Antibody Fv substitutions at an arginine-rich site on a MoaD/ThiS family protein

Arginine is a demanding side chain to bury, since its charged tip needs polar partners while its long stem suits nonpolar packing. This site, a largely helical surface of a MoaD/ThiS family protein from Gemmatimonadota, presents several arginines among alanines and aspartates. All structures and binding effects below are computed predictions, not experimental findings.

Target sequence: MTTPVRVFVNERPLEVPAGATARDAVRAADRGLERRLDDGSAYLTDGRGIRLAPETPLTAGSILRVVVTARQRIEGVDAHS

Starting Fv: VH: EVKLLESGGGLVQPGGSLKLSCAASGFTFKDSEMNWVRQAPGKGLEWIGEIATNPFIINYTPSLKDKFIISRDNAKNTLYLQMIKVRSEDTALYYCVRVLQPGGQLSSWGQGTLVTVSA VL: QAVVTQESALTTSPGETVTLTCRSSTGAVTDDHFPNWVQEKPDHLFTGLIGGTSKRVPGVPARFSGSLIGDKAALTITGAQTEDEAIYFCALEYKTYDVFGGGTKLTVL

Numbering is sequential along each chain. Antibody residues are marked heavy or light, and all others belong to the target. Initially, heavy Glu33 and Glu50 pair with Arg27, and heavy Ile57 packs beside them. Heavy Glu33 and Glu50 and light Glu93 and Asp98 surround Arg31. Light Glu93 also reaches Arg35, and light Asp32 pairs with Arg36. The starting Fv is the first running best.

(1) In simulations, the light p.Asp31Glu + p.Thr96Tyr variant is predicted to bind far less favorably than the running best. Light Asp31 in CDR-L1 only grazes Arg36, and light Thr96 in CDR-L3 skims Ala28 through Arg31. The variant has no reliable modelled pose. Tyrosine may be too bulky so near the helix, but the two effects cannot be separated.

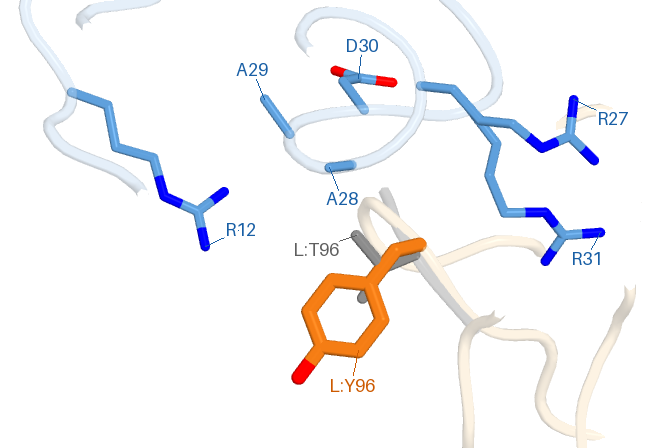
Light p.Thr96Tyr overlaid on the earlier pose near Ala28 through Arg31, with the old side chain gray, the new one orange and target residues blue. The close-ups each come from a single predicted structure, whose polar contacts are dashed; the discussion ignores those that don't recur across predictions.

(2) Introducing heavy p.Ala52Gln + light p.Phe34Glu is predicted to lower binding sharply. Heavy Ala52 in CDR-H2 rests against Arg27, and light Phe34 in CDR-L1 covers Gly32, Arg35 and Arg36. No dependable pose emerges, so an added acid does not guarantee a gain on this basic surface.

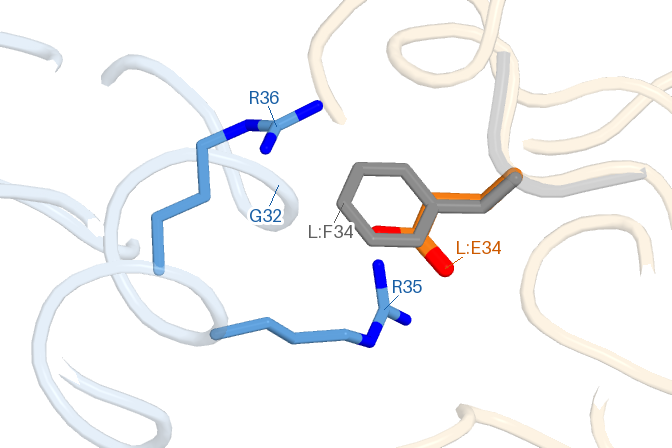
Light p.Phe34Glu overlaid on the earlier pose beside Gly32, Arg35 and Arg36.

(3) The heavy p.Ala52Asp + p.Ile57Phe variant underperforms the running best in predicted binding. Heavy Asp52 adds a salt bridge to Arg27. Heavy Phe57 keeps the isoleucine's contacts with Asp24 and Ala28 but trades Arg27 for Val16 and Pro17. The cost may lie in burying another carboxylate or in the shifted packing.

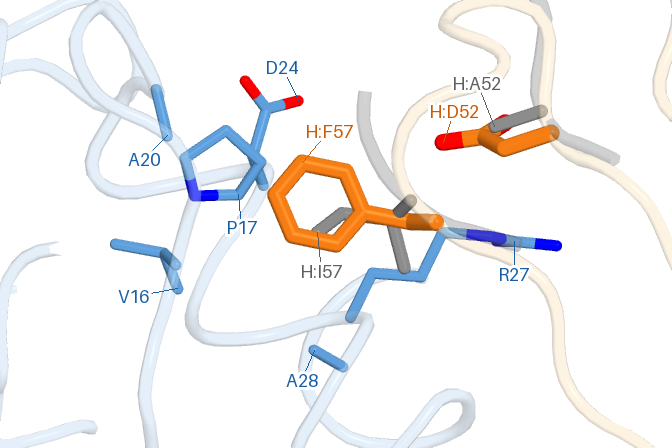
Heavy p.Ala52Asp + p.Ile57Phe with Val16, Pro17, Asp24, Arg27 and Ala28.

(4) Modelled with the target, the heavy p.Gly103Tyr variant binds far less favorably than the running best. Heavy Gly103 in CDR-H3 makes only glancing contact with Arg35, and the variant cannot be placed with confidence. The loop may need glycine's flexibility or lack room for a ring.

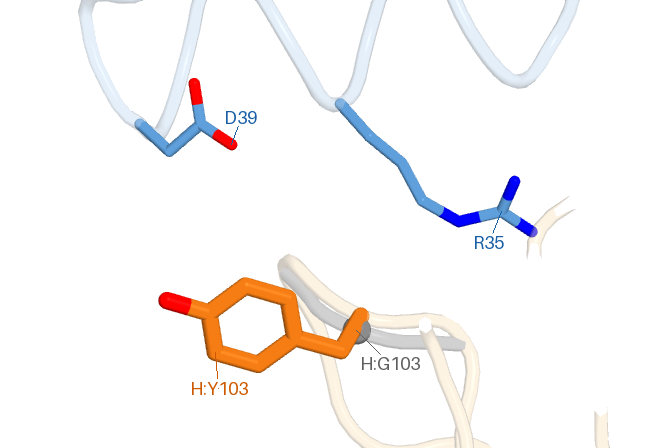
Heavy p.Gly103Tyr overlaid on the earlier pose near Arg35 and Asp39.

(5) Introducing light p.Asp32Thr + p.Phe34Leu is expected to lower binding greatly. The pair removes the acid that bridges to Arg36 and replaces the ring lying over Gly32, Arg35 and Arg36. The resulting pose is uncertain. Losing the salt bridge is a plausible cause, though it is not isolated.

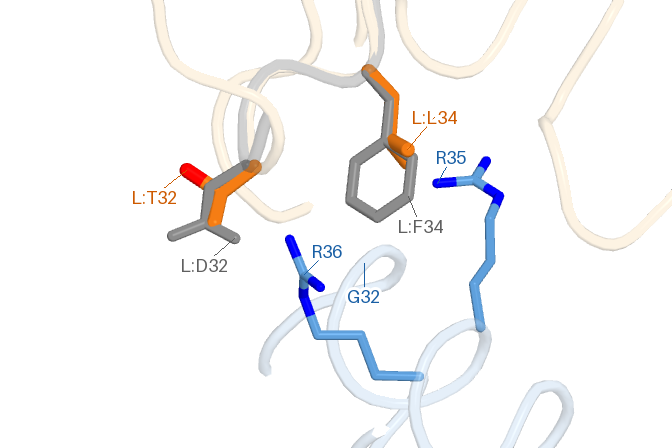
Light p.Asp32Thr + p.Phe34Leu overlaid on the earlier pose at Gly32, Arg35 and Arg36.

(6) The light p.Phe34Asn variant outperforms the running best in computed binding and replaces it. Asparagine retains only the ring's contact with Arg35, and packing is also lost between heavy Trp47 and Arg31 and between heavy Pro102 and Asp39. However, light Asp32 and Thr96 gain backbone hydrogen bonds to Arg35 and Arg31, respectively. A small, neutral, polar residue may let the light loops settle against the helix.

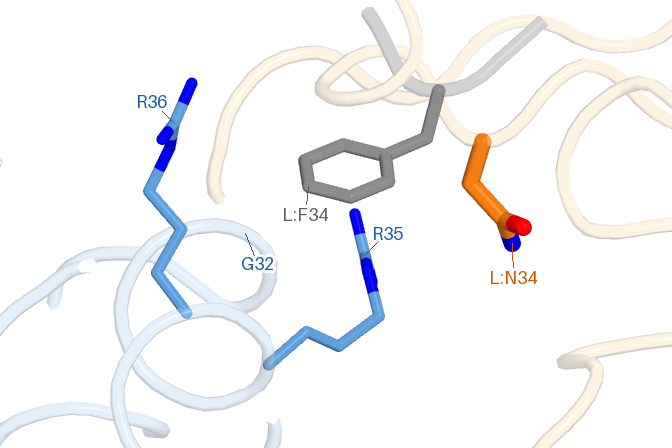
Light p.Phe34Asn beside Gly32, Arg35 and Arg36.

(7) In simulations, the light p.Glu93His + p.Thr96Leu variant is predicted to bind much less favorably than the running best. Light Glu93 in CDR-L3 bridges Arg31 and Arg35 and hydrogen-bonds to the Gly32 backbone. Light Thr96 touches Ala29 and bonds to Arg31. No reliable pose remains, perhaps because histidine cannot supply the negative charge, although the leucine may contribute.

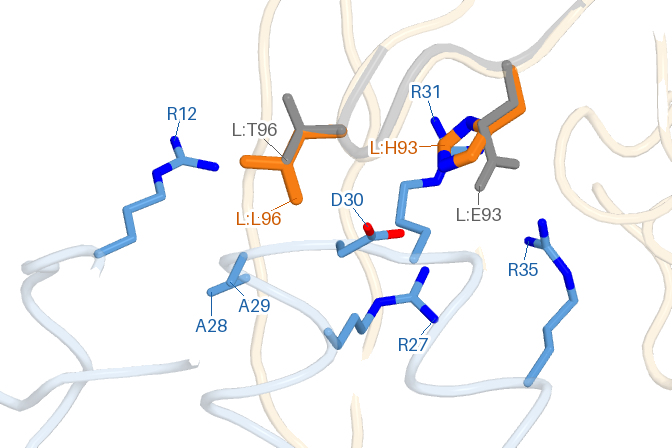
Light p.Glu93His + p.Thr96Leu overlaid on the earlier pose near Ala29, Arg31 and Arg35.

(8) Introducing light p.Glu93Ser alone is predicted to lower binding severely. Serine is polar but short and uncharged, so it cannot reproduce the salt bridges to Arg31 and Arg35. The model finds no convincing pose.

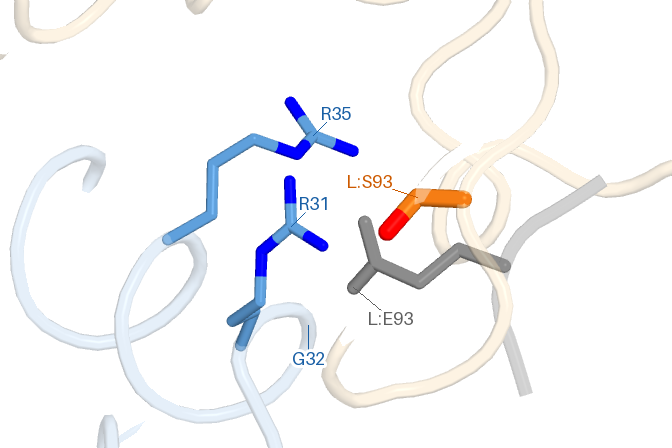
Light p.Glu93Ser with Arg31, Gly32 and Arg35.

(9) The heavy p.Ile57Asn variant's predicted binding falls far below that of the running best. Heavy Ile57 now lies against Pro17, Asp24, Arg27 and Ala28. The similarly sized amide yields no trustworthy pose, which suggests that this patch needs nonpolar packing.

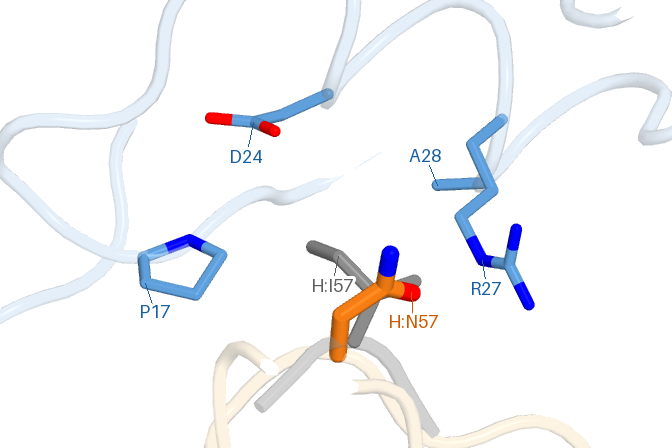
Heavy p.Ile57Asn overlaid on the earlier pose among Pro17, Asp24, Arg27 and Ala28.

(10) In the modelled complex, the heavy p.Glu33Ser + light p.Thr96Pro variant binds far less favorably than the running best. Serine removes the salt bridge from CDR-H1 to Arg27, while proline constrains CDR-L3 where it bonds to Arg31. Either could account for the lack of a well-defined pose.

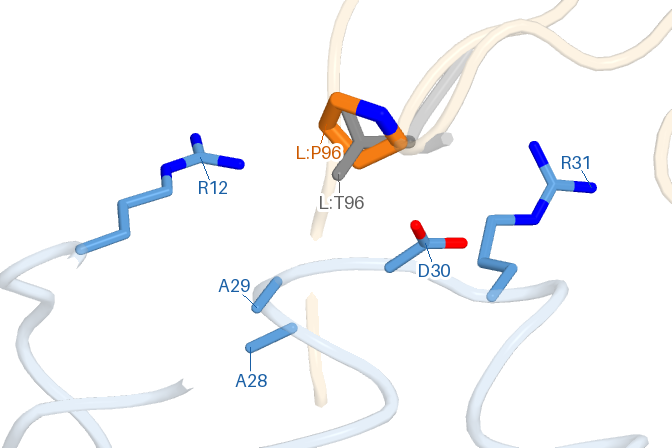
Light p.Thr96Pro overlaid on the earlier pose near Ala29, Asp30 and Arg31.

(11) Introducing light p.Glu93Ala is expected to lower binding steeply. A methyl group offers nothing to the charges of Arg31 and Arg35, and the pose is again unresolved. Together with the serine result, this points to a need for the carboxylate.

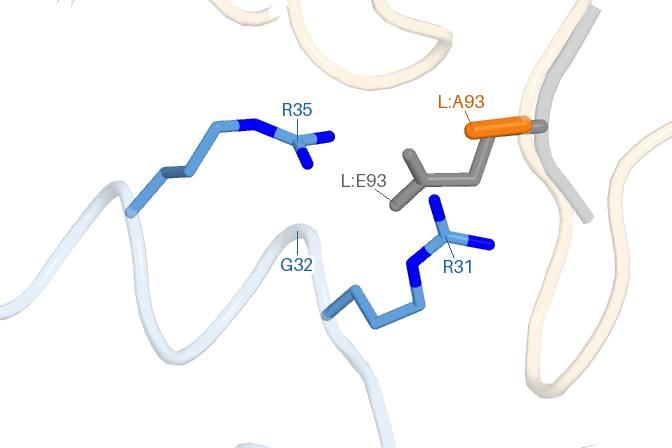
Light p.Glu93Ala overlaid on the earlier pose at Arg31, Gly32 and Arg35.

(12) The heavy p.Asn54Ala + light p.Glu93Asp variant outperforms the running best in predicted binding and is carried forward. Light Asp93 keeps both salt bridges but loses the hydrogen bond to Gly32. Heavy position 54 has no stable target contact before or after. Light Lys95 gains a backbone hydrogen bond to Arg31 as light Thr96 loses one, light Asp32 reaches Arg71, and heavy Pro55 meets Ala20. The shorter acid is evidently compatible, but neither substitution can be credited alone.

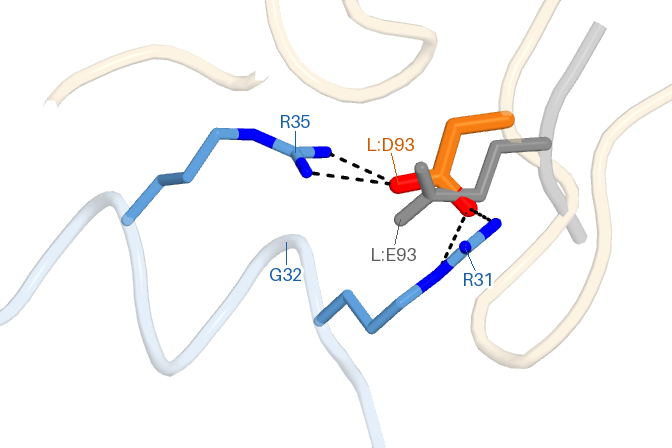
Light p.Glu93Asp with Arg31, Gly32 and Arg35.

(13) In simulations, the heavy p.Glu50Tyr + p.Thr53Lys variant is predicted to bind more favorably than the running best and takes its place. Heavy Tyr50 in CDR-H2 gives up salt bridges to Arg27 and Arg31 but still packs against Arg31. Heavy position 53 has no lasting target contact in either form. Heavy Asn59 gains a hydrogen bond to the Ala28 backbone, CDR-H2 loses some packing on Asp24 and Arg27, and light Lys95 approaches the like-charged Arg12. With other acids serving both Arg27 and Arg31, a ring may suit heavy position 50 better, although an indirect effect of heavy Lys53 remains possible.

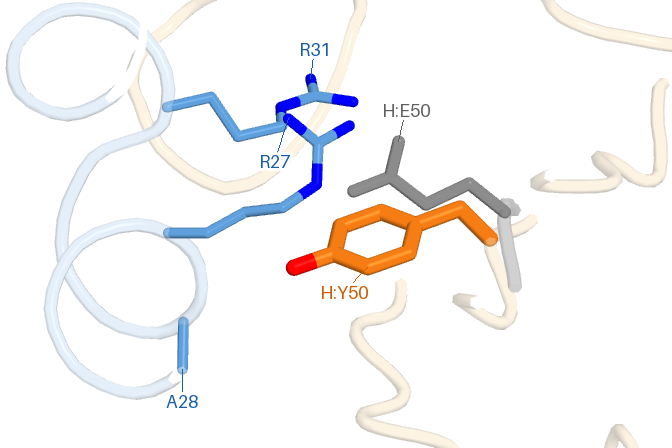
Heavy p.Glu50Tyr with Arg27, Ala28 and Arg31.

(14) Introducing heavy p.Gln101Arg + light p.Asn34Val is predicted to lower binding substantially. Heavy Gln101 in CDR-H3 only brushes Arg27. The arginine forms salt bridges with target Glu34 and Asp38 but brings its positive charge close to Arg27. Light Val34 still touches Arg35, without asparagine's polarity. Repulsion, the lost amide or both may outweigh the new ion pairs.

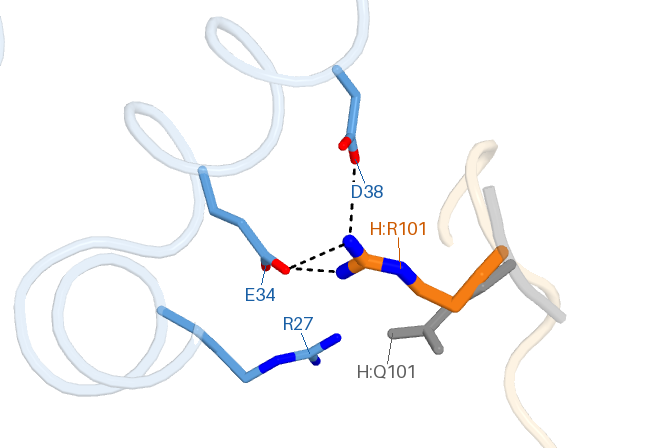
Heavy p.Gln101Arg with Arg27, Glu34 and Asp38.

(15) The light p.Lys95Tyr variant underperforms the running best in computed binding. Tyrosine removes the like charge near Arg12 and preserves both the Asp30 packing and the main-chain hydrogen bond with Arg31. It loses the lysine's additional bond to the Arg31 backbone. That bond may matter more than the relieved repulsion or the new packing of heavy Pro55 on Asp24 and heavy Ile57 on Val16.

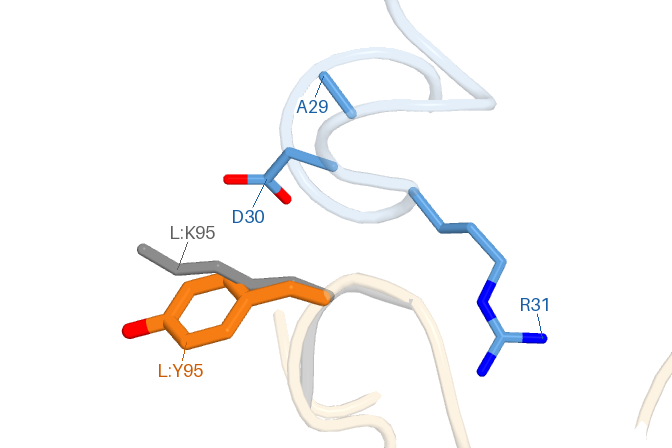
Light p.Lys95Tyr with Ala29, Asp30 and Arg31.

The best design overall is variant 13, which carries heavy p.Glu50Tyr + p.Thr53Lys + p.Asn54Ala and light p.Phe34Asn + p.Glu93Asp. It is predicted to bind far better than the starting Fv, with a confidently modelled interface.

Final Fv: VH: EVKLLESGGGLVQPGGSLKLSCAASGFTFKDSEMNWVRQAPGKGLEWIGYIAKAPFIINYTPSLKDKFIISRDNAKNTLYLQMIKVRSEDTALYYCVRVLQPGGQLSSWGQGTLVTVSA VL: QAVVTQESALTTSPGETVTLTCRSSTGAVTDDHNPNWVQEKPDHLFTGLIGGTSKRVPGVPARFSGSLIGDKAALTITGAQTEDEAIYFCALDYKTYDVFGGGTKLTVL

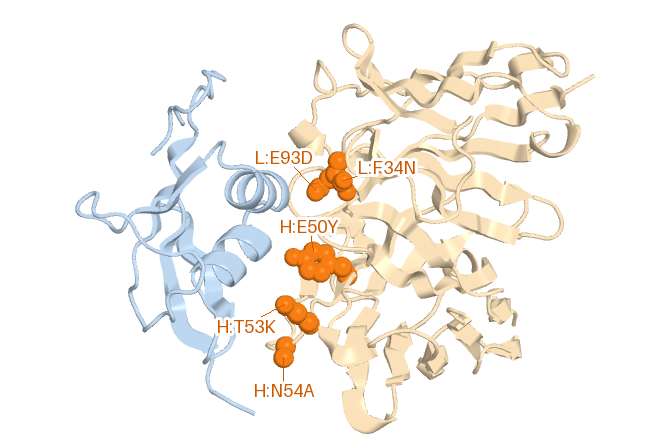
The final complex, with the target pale blue, the Fv pale orange and side chains that differ from the start as orange spheres.

The predictions favor well-placed acids against this target's arginines. The clearest need is a carboxylate at light 93, between Arg31 and Arg35. Heavy Glu33 serves Arg27, light Asp98 serves Arg31 and light Asp32 serves Arg36, although none is tested alone. Around these pairs, the models favor nonpolar heavy Ile57 over Pro17 and Ala28, small polar light Asn34 beside Arg35, and light Lys95 bonding to the Arg31 backbone. They also accommodate heavy Tyr50 against Arg31. They disfavor neutralizing light 93, making heavy 57 polar, and placing tyrosine at heavy 103 or light 95. Replacing light Thr96 or adding a positive charge near Arg27 also appears unfavorable, though only in paired substitutions. Extra salt bridges do not by themselves ensure better predicted binding.